Reshaping a minibinder for a NADAR family protein

The target is a NADAR family protein from a Lachnospiraceae bacterium.

Target sequence: MEKIDSFTGEYEFLSNFTYSPITRYGISVPTAEHAFQMLKATNFNDMQYIAQAHTPGLAKSRGRAVNMRGDWEQVKYEVMYAVQVDKYQQNPQLLKKLLATGDAELEEGNWWHDNIWGNCKCDRCKNIEGRNMLGEILMRVRSELSGNDNPQTTKSAN

Starting binder: DDSDSDLSSDSEEAKRAKKFDKFLKFILKETKKNSKKAKKKGMSAASFAIAQQKFEDKMYEKFMSQ

Predicted structure:
């Protein structure tokens, strides 16, 4: 019914570049982009190299530079899904905001030609229907984590 | 790939990196197995991700505390 097509302003928290501390494999990183990129790595040194980036943009660049998992193209959707679950489970304030979007359609509108994770709005991409994989993941995480109580309290909430 | 210091301090770092690499190989293998089982059972993607996170945290503690 409602559509959110830009992860800016009050919806900036939906962006992978926004501060959202995530701990995985004992490594704490400041954004979902860091978490996503570091999970490309196949060894500790590369994972730390990515995780220690000062910005999510640098983390993205470092993720391109490492020798990534040989199965990356087959698993990257599931990895992004797991990262979003981490983000919202580990940051209750952000989960509250995610749930407050109700049943709104979530679309990562962009201007940098990403029609896989989002939907690019530039003139060159007008005739391309972006796949919006991040938006789809976010809507699914929202639905599956939407308990009136804590999702972890299934045996006490009934 | 920083090779300028493979001395005693780097020996402790190298030991930690080796433990982590063993852990990571184990987890990548087990995740594939667990994902196949979860799909056969019809488990939701979110339920699997949550369960797998807990499994990974437990294994991290075991591999890295030795």
């Amino acid at each position: 019914m409602e559509k959110i097509d830009s992860f800016t302003g009050e919806y900036e928290f939906l962006s992978n570049f926004t501060y959202s501390p995530i701990t995985r494999y004992g490594i704490s990183v400041p954004t979902a982009e860091h978490a996503f990129q570091m999970l490309k790595a196949t060894n500790f040194n590369d994972m730390q190299y990515i995780a220690q980036a000062h910005t999510p943009g640098l983390a993205k660049s470092r993720g391109r530079a490492v020798n990534m998992r040989g199965d990356w193209e087959q698993v990257k959707y599931e990895v992004m899904y797991a990262v979003q679950v981490d983000k919202y489970q580990q940051n209750p304030q952000l989960l509250k905001k995610l749930l407050a979007t109700g049943d709104a359609e979530l679309e990562e509108g962009n201007w940098w030609h990403d029609n896989i994770w989002g939907n690019c709005k530039c003139d060159r991409c007008k005739n391309i229907e972006g796949r919006n994989m991040l938006g789809e993941i976010l809507m699914r995480v929202r639905s599956e984590l939407s308990g009136n109580d804590n999702p972890q309290t299934t045996k006490s909430a009934n | 790939d920083d090779s300028d210091s493979d001395l005693s301090s780097d020996s402790e770092e190298a030991k930690r990196a080796k433990k982590f690499d063993k852990f990571l190989k184990f987890i990548l293998k087990e995740t594939k197995k667990n994902s196949k089982k979860a799909k056969k059972k019809g488990m939701s993607a979110a339920s699997f991700a949550i369960a797998q996170q807990k499994f990974e945290d437990k294994m991290y503690e075991k591999f890295m505390s030795q």

Every structure and outcome here is a computer prediction, and no binding has been measured.

What happens when binder Ser3, near the N terminus, changes to Asp?

Result: Predicted binding is essentially unchanged. Neither side chain makes lasting contact with the target, so the new charge has no evident partner. The starting binder remains the best design so far.

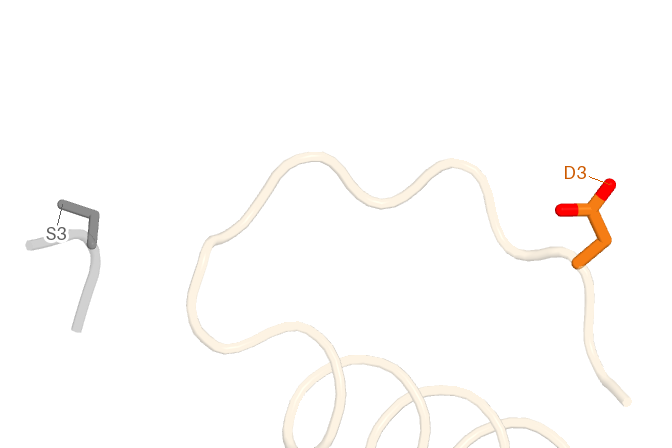
Ser3 to Asp, with the old binder overlaid on the new pose and no target residue near enough to draw; close-ups show old side chains in gray, new ones in orange and target residues in blue. The close-ups each come from a single predicted structure, whose polar contacts are dashed; the text goes by what most predictions agree on, which may be fewer bonds.

How does the binder respond to Glu56 to Thr in its second helix?

Result: It is predicted to bind worse. Glu56 forms a salt bridge with target Arg24 and rests against target Tyr25. Threonine is short and neutral, so it probably cannot fill either role, and the model no longer places the binder reliably. Glu56 stays.

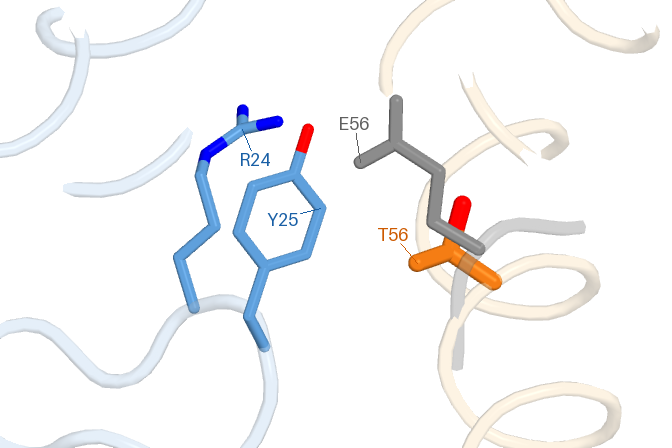
Glu56 to Thr, with target Arg24 and Tyr25.

What about Phe20 to Leu in the first helix, together with Glu56 to Met?

Result: The pair comes out behind in the prediction. The binder's Phe20 sits in a hydrophobic patch formed by target Tyr25, Ile27, Phe44 and Met47. Leucine offers that patch less surface, while methionine gives up the charge facing target Arg24. The pose becomes uncertain, and this step cannot divide the blame. Both are dropped.

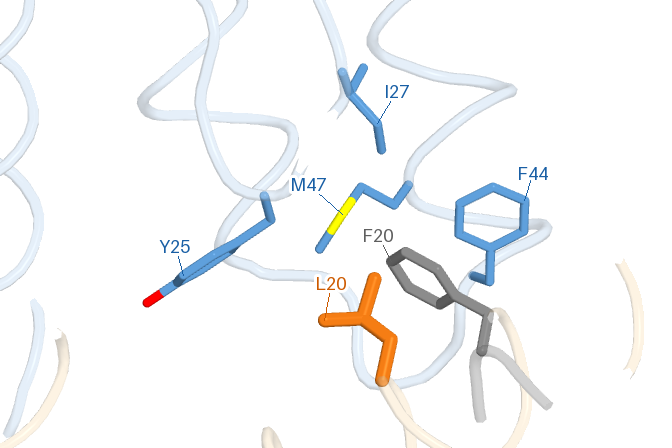
Phe20 to Leu, with target Tyr25, Ile27, Phe44 and Met47.

What does Ala17 to Tyr do in the binder's first helix?

Result: Predicted affinity is lower. The alanine's methyl group lies against target Phe44, and with tyrosine there the model finds no dependable arrangement. A bulky ring may simply not fit where the helix passes so close. Alanine is kept.

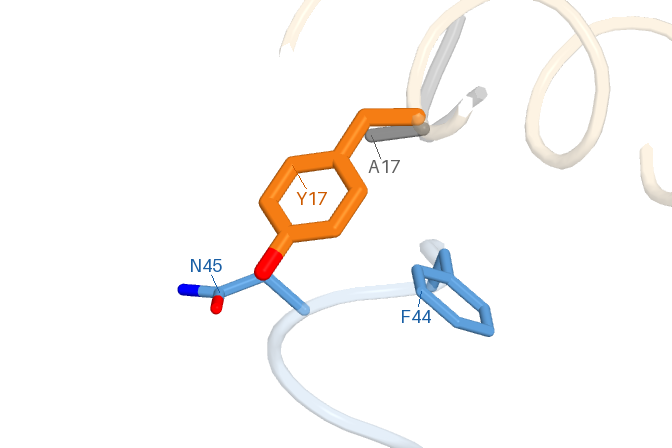
Ala17 to Tyr, with target Phe44 and Asn45.

How does the binder fare with Glu56 to Met alone?

Result: The modelled interface deteriorates sharply. Methionine is about as long as glutamate but cannot form the salt bridge to target Arg24, and the binder's placement is again doubtful. Reach alone appears insufficient, so the substitution is discarded.

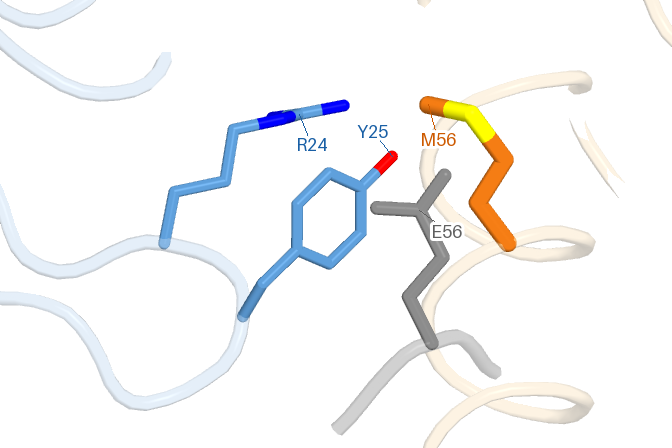
Glu56 to Met, with target Arg24 and Tyr25.

What if Leu24, in the binder's first helix, changes to Gln?

Result: This is predicted to diminish binding. Leu24 nestles among target Tyr25, Thr42, Asn43 and Met47, one helical turn from the binder's Phe20. The variant has no well-defined pose, perhaps because burying a polar amide there costs more than it returns. Leucine remains.

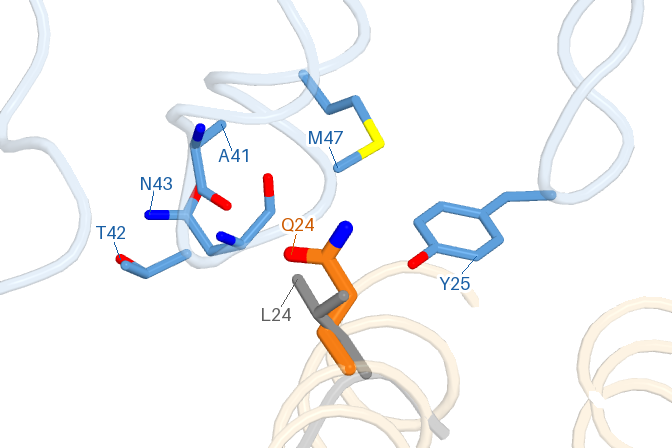
Leu24 to Gln, overlaid on the earlier pose, with target Tyr25, Ala41, Thr42, Asn43 and Met47.

What follows from Glu56 to Gln plus Tyr60 to Ser, both in the second helix?

Result: The variant is predicted to bind much worse. Glutamine keeps glutamate's shape without its charge, and serine removes the ring that covers target Tyr25 and Gly26. The model cannot settle on a docking position. Either loss could contribute, though the outcome fits the other neutral replacements of Glu56. Neither is adopted.

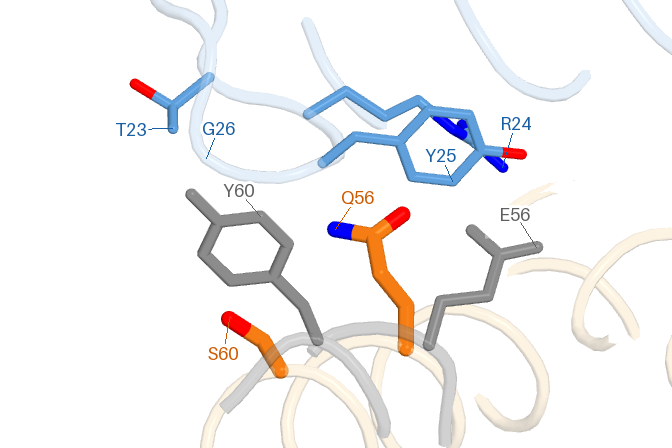
Glu56 to Gln and Tyr60 to Ser, overlaid on the earlier pose, with target Thr23, Arg24, Tyr25 and Gly26.

What is the effect of Asp21 to Gly in the binder's first helix?

Result: Predicted affinity falls. Asp21 touches target Asn43 and hydrogen bonds to the backbone of target Phe44. Glycine has no side chain for either job and tends to loosen helices, which may explain why the pose becomes unreliable. The substitution is set aside.

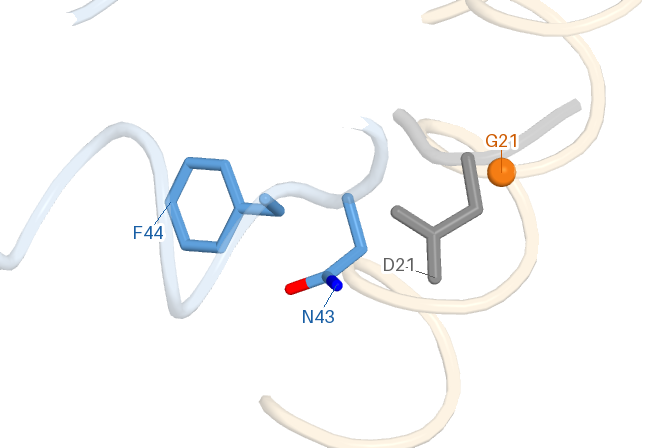
Asp21 to Gly, overlaid on the earlier pose, with target Asn43 and Phe44.

What about Lys32 to Tyr in the first helix, with Ser44 to Gln in the binder's connecting loop?

Result: The prediction comes out about level. Lys32 loses its salt bridge to target Asp71, Ser44 had only grazed target Glu144, and neither replacement engages the target consistently. Some packing on target Tyr25 and Val85 disappears, while the binder's Glu56 gains a hydrogen bond to that tyrosine. The lost salt bridge seems dispensable, but the starting binder is still the best design so far.

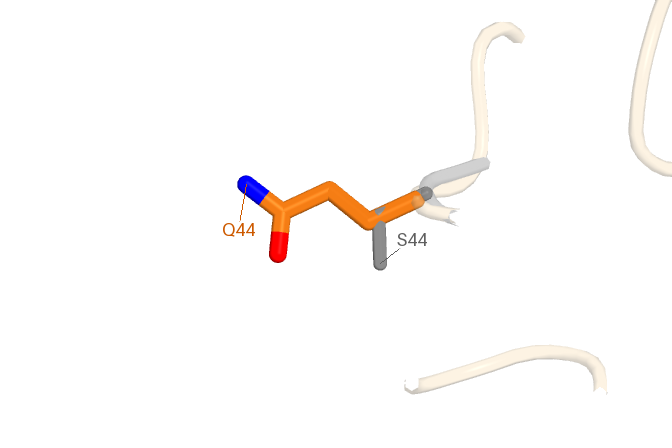
Ser44 to Gln, with the old binder overlaid on the new pose and no target residue near enough to draw.

What does Ala45 to Met do at the start of the binder's second helix?

Result: It is predicted to boost binding greatly. Alanine reaches only target Tyr81, whereas methionine lies along target Tyr77, Glu78 and Tyr81. Its long, flexible, nonpolar side chain probably covers helix surface that alanine leaves bare. This becomes the best design so far, and Met45 is carried forward.

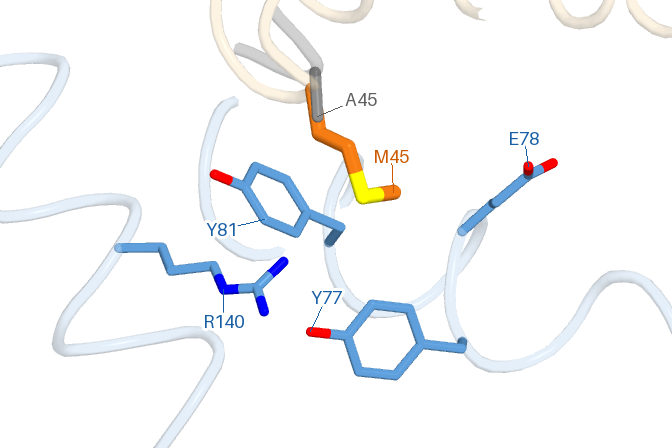
Ala45 to Met, with target Tyr77, Glu78, Tyr81 and Arg140.

How does that design take Leu24 to Tyr and Lys39 to Ala, both in the first helix?

Result: It comes out behind in the prediction. Tyrosine keeps the contacts with target Tyr25, Thr42 and Met47 and adds a hydrogen bond to the backbone of target Ala41. Alanine, however, loses the salt bridge to target Glu78, and the one between binder Lys32 and target Asp71 also goes. The cause could be lost charge pairing, an awkwardly large ring or both. Neither substitution is kept.

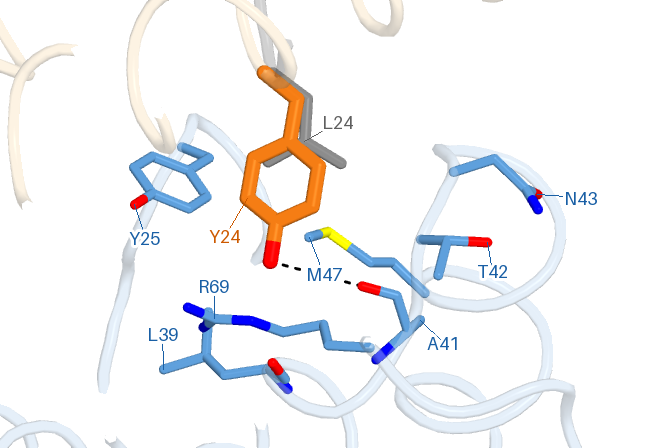
Leu24 to Tyr, with target Tyr25, Leu39, Ala41, Thr42, Asn43, Met47 and Arg69.

What happens with Asp21 to Asn in the first helix and Ser44 to Thr in the binder's loop?

Result: The modelled interface improves. Asparagine preserves the contact with target Asn43 and the hydrogen bond to the backbone of target Phe44, so neither needs a charge. Threonine leans on target Glu144, where serine makes a hydrogen bond in the Met45 design. Binder Ile50 gains contact with target Val85, while binder Lys32 and Gln53 lose their links to target Asp71 and Asp86, respectively. These trades do not clearly explain the gain, and neither substitution can be credited alone. Both join the best design so far.

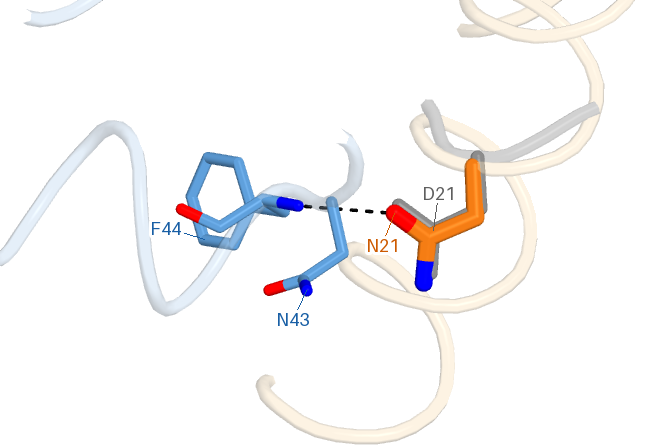
Asp21 to Asn, with target Asn43 and Phe44.

How does Tyr60 to Leu play out in the binder's second helix?

Result: Predicted affinity is higher. Leucine keeps the contact with target Tyr25 and gives up the one with Gly26, so extra contact is not the explanation. It may fit the tyrosine ring more comfortably or support the helix better. Leu60 is carried forward.

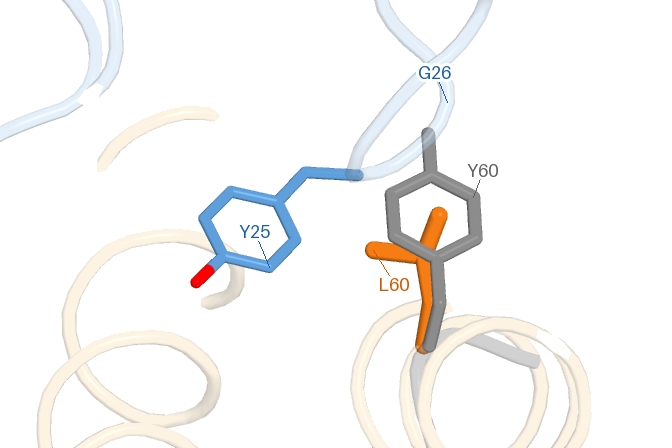
Tyr60 to Leu, with target Tyr25 and Gly26.

What comes of Ile27 to Val and Leu28 to Arg, neighbors in the binder's first helix?

Result: Predicted binding holds steady. Valine still meets target Tyr25. Leu28 only brushes target Tyr25 and Arg69, whereas arginine hydrogen bonds to the backbone of target Leu39 and Ala41. It also presses against target Arg69, and repulsion between like charges may offset those bonds. Binder Leu24 loses touch with target Asn43. The best design so far stands.

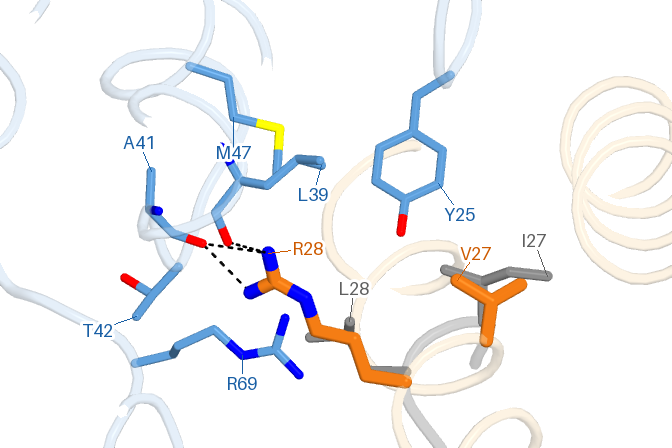
Leu28 to Arg and Ile27 to Val, with target Tyr25, Leu39, Ala41, Thr42, Met47 and Arg69.

And Leu28 to Arg combined with Ala49 to Leu in the second helix?

Result: The variant is predicted to bind about as well. Arginine makes the same contacts as before. Leucine adds target Tyr81 to alanine's partners, Ala82 and Val85, and binder Gln53 regains its hydrogen bond to target Asp86. Meanwhile binder Met45 slips off target Tyr77 and Glu78, suggesting that it competes with the leucine for space. Neither substitution is retained.

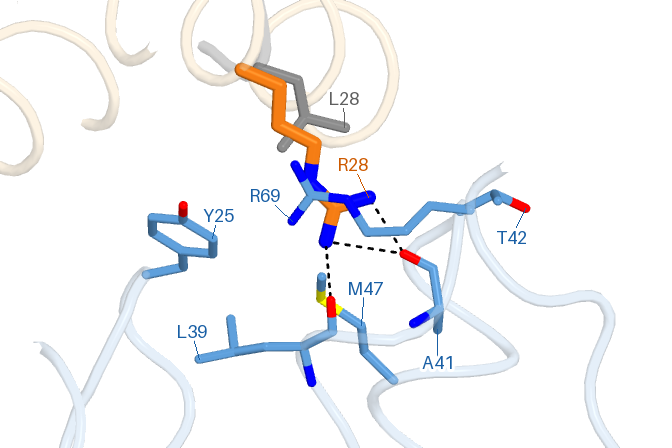
Leu28 to Arg, with target Tyr25, Leu39, Ala41, Thr42, Met47 and Arg69.

What does the binder make of Phe20 to Met?

Result: It is predicted to bind worse. Methionine keeps target Phe44 but loses target Tyr25, Ile27 and Met47, and binder Leu24 trades contact with target Thr42 for Phe44. A broad ring seems to span this patch better than a slender chain. Phe20 stays.

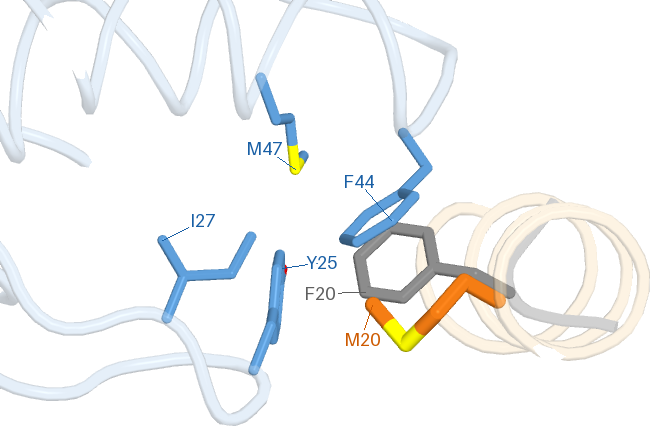
Phe20 to Met, with target Tyr25, Ile27, Phe44 and Met47.

What if the binder's Ala49 changes to Glu?

Result: Predicted affinity drops steeply. Alanine faces the nonpolar target residues Ala82 and Val85, and glutamate leaves the model unsure where the binder sits. Since leucine was tolerated here, burying a charge is a likelier problem than size. Alanine remains.

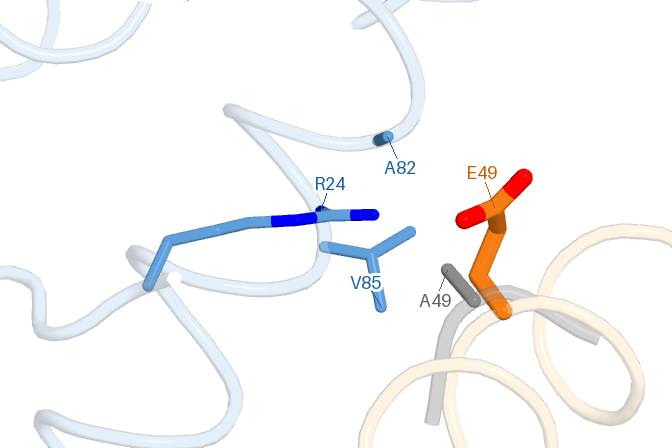
Ala49 to Glu, with target Arg24, Ala82 and Val85.

How does the binder do with Leu28 to Arg alone?

Result: The modelled interface is neither better nor worse. The hydrogen bonds to the backbone of target Leu39 and Ala41 return, as do the like charge beside target Arg69 and the lost contact between binder Leu24 and target Asn43. These effects appear to cancel, so Leu28 stays. The matching outcome also suggests that Ile27 to Val and Ala49 to Leu were each roughly neutral alongside the arginine.

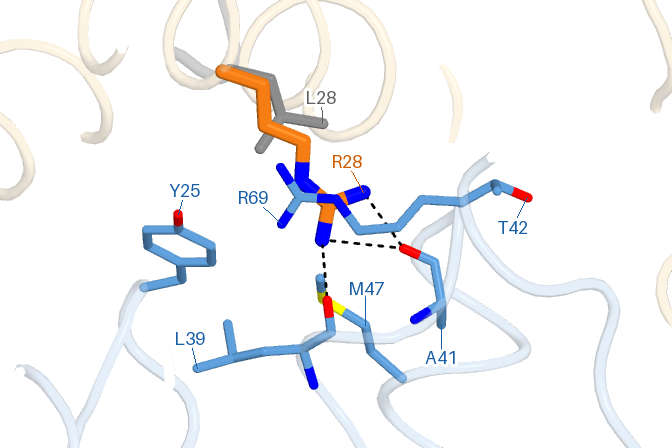
Leu28 to Arg, with target Tyr25, Leu39, Ala41, Thr42, Met47 and Arg69.

The best design overall carries Asp21 to Asn, Ser44 to Thr, Ala45 to Met and Tyr60 to Leu. It is predicted to bind far better than the starting binder, with a confidently modelled interface.

Final binder: DDSDSDLSSDSEEAKRAKKFNKFLKFILKETKKNSKKAKKKGMTMASFAIAQQKFEDKMLEKFMSQ

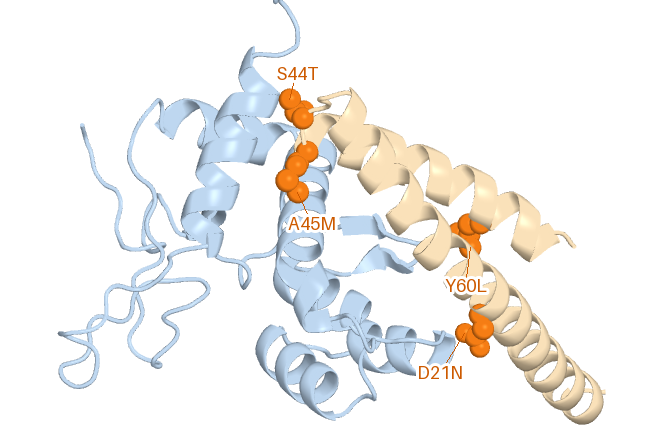
The final complex, with the target in pale blue, the binder in pale orange and the side chains that differ from the start as orange spheres.

The predictions favor hydrophobic coverage of two areas on this target. Around target Tyr25, Phe44 and Met47, they favor a binder with an aromatic ring at position 20, leucine at 24, a small residue at 17 and leucine over tyrosine at 60. Along the target helix bearing Tyr77, Tyr81 and Val85, they favor a long nonpolar side chain at binder position 45 and a nonpolar one at 49.

Among polar contacts, the predictions favor glutamate at binder position 56, opposite target Arg24, and a hydrogen bonding side chain at 21 for the backbone of target Phe44. Binder Lys39, paired with target Glu78, may be worth keeping, though it was never changed alone. They argue against removing the charge at 56, shrinking the side chain at 20, or placing bulk at 17, glycine at 21, a polar amide at 24 or an acid at 49.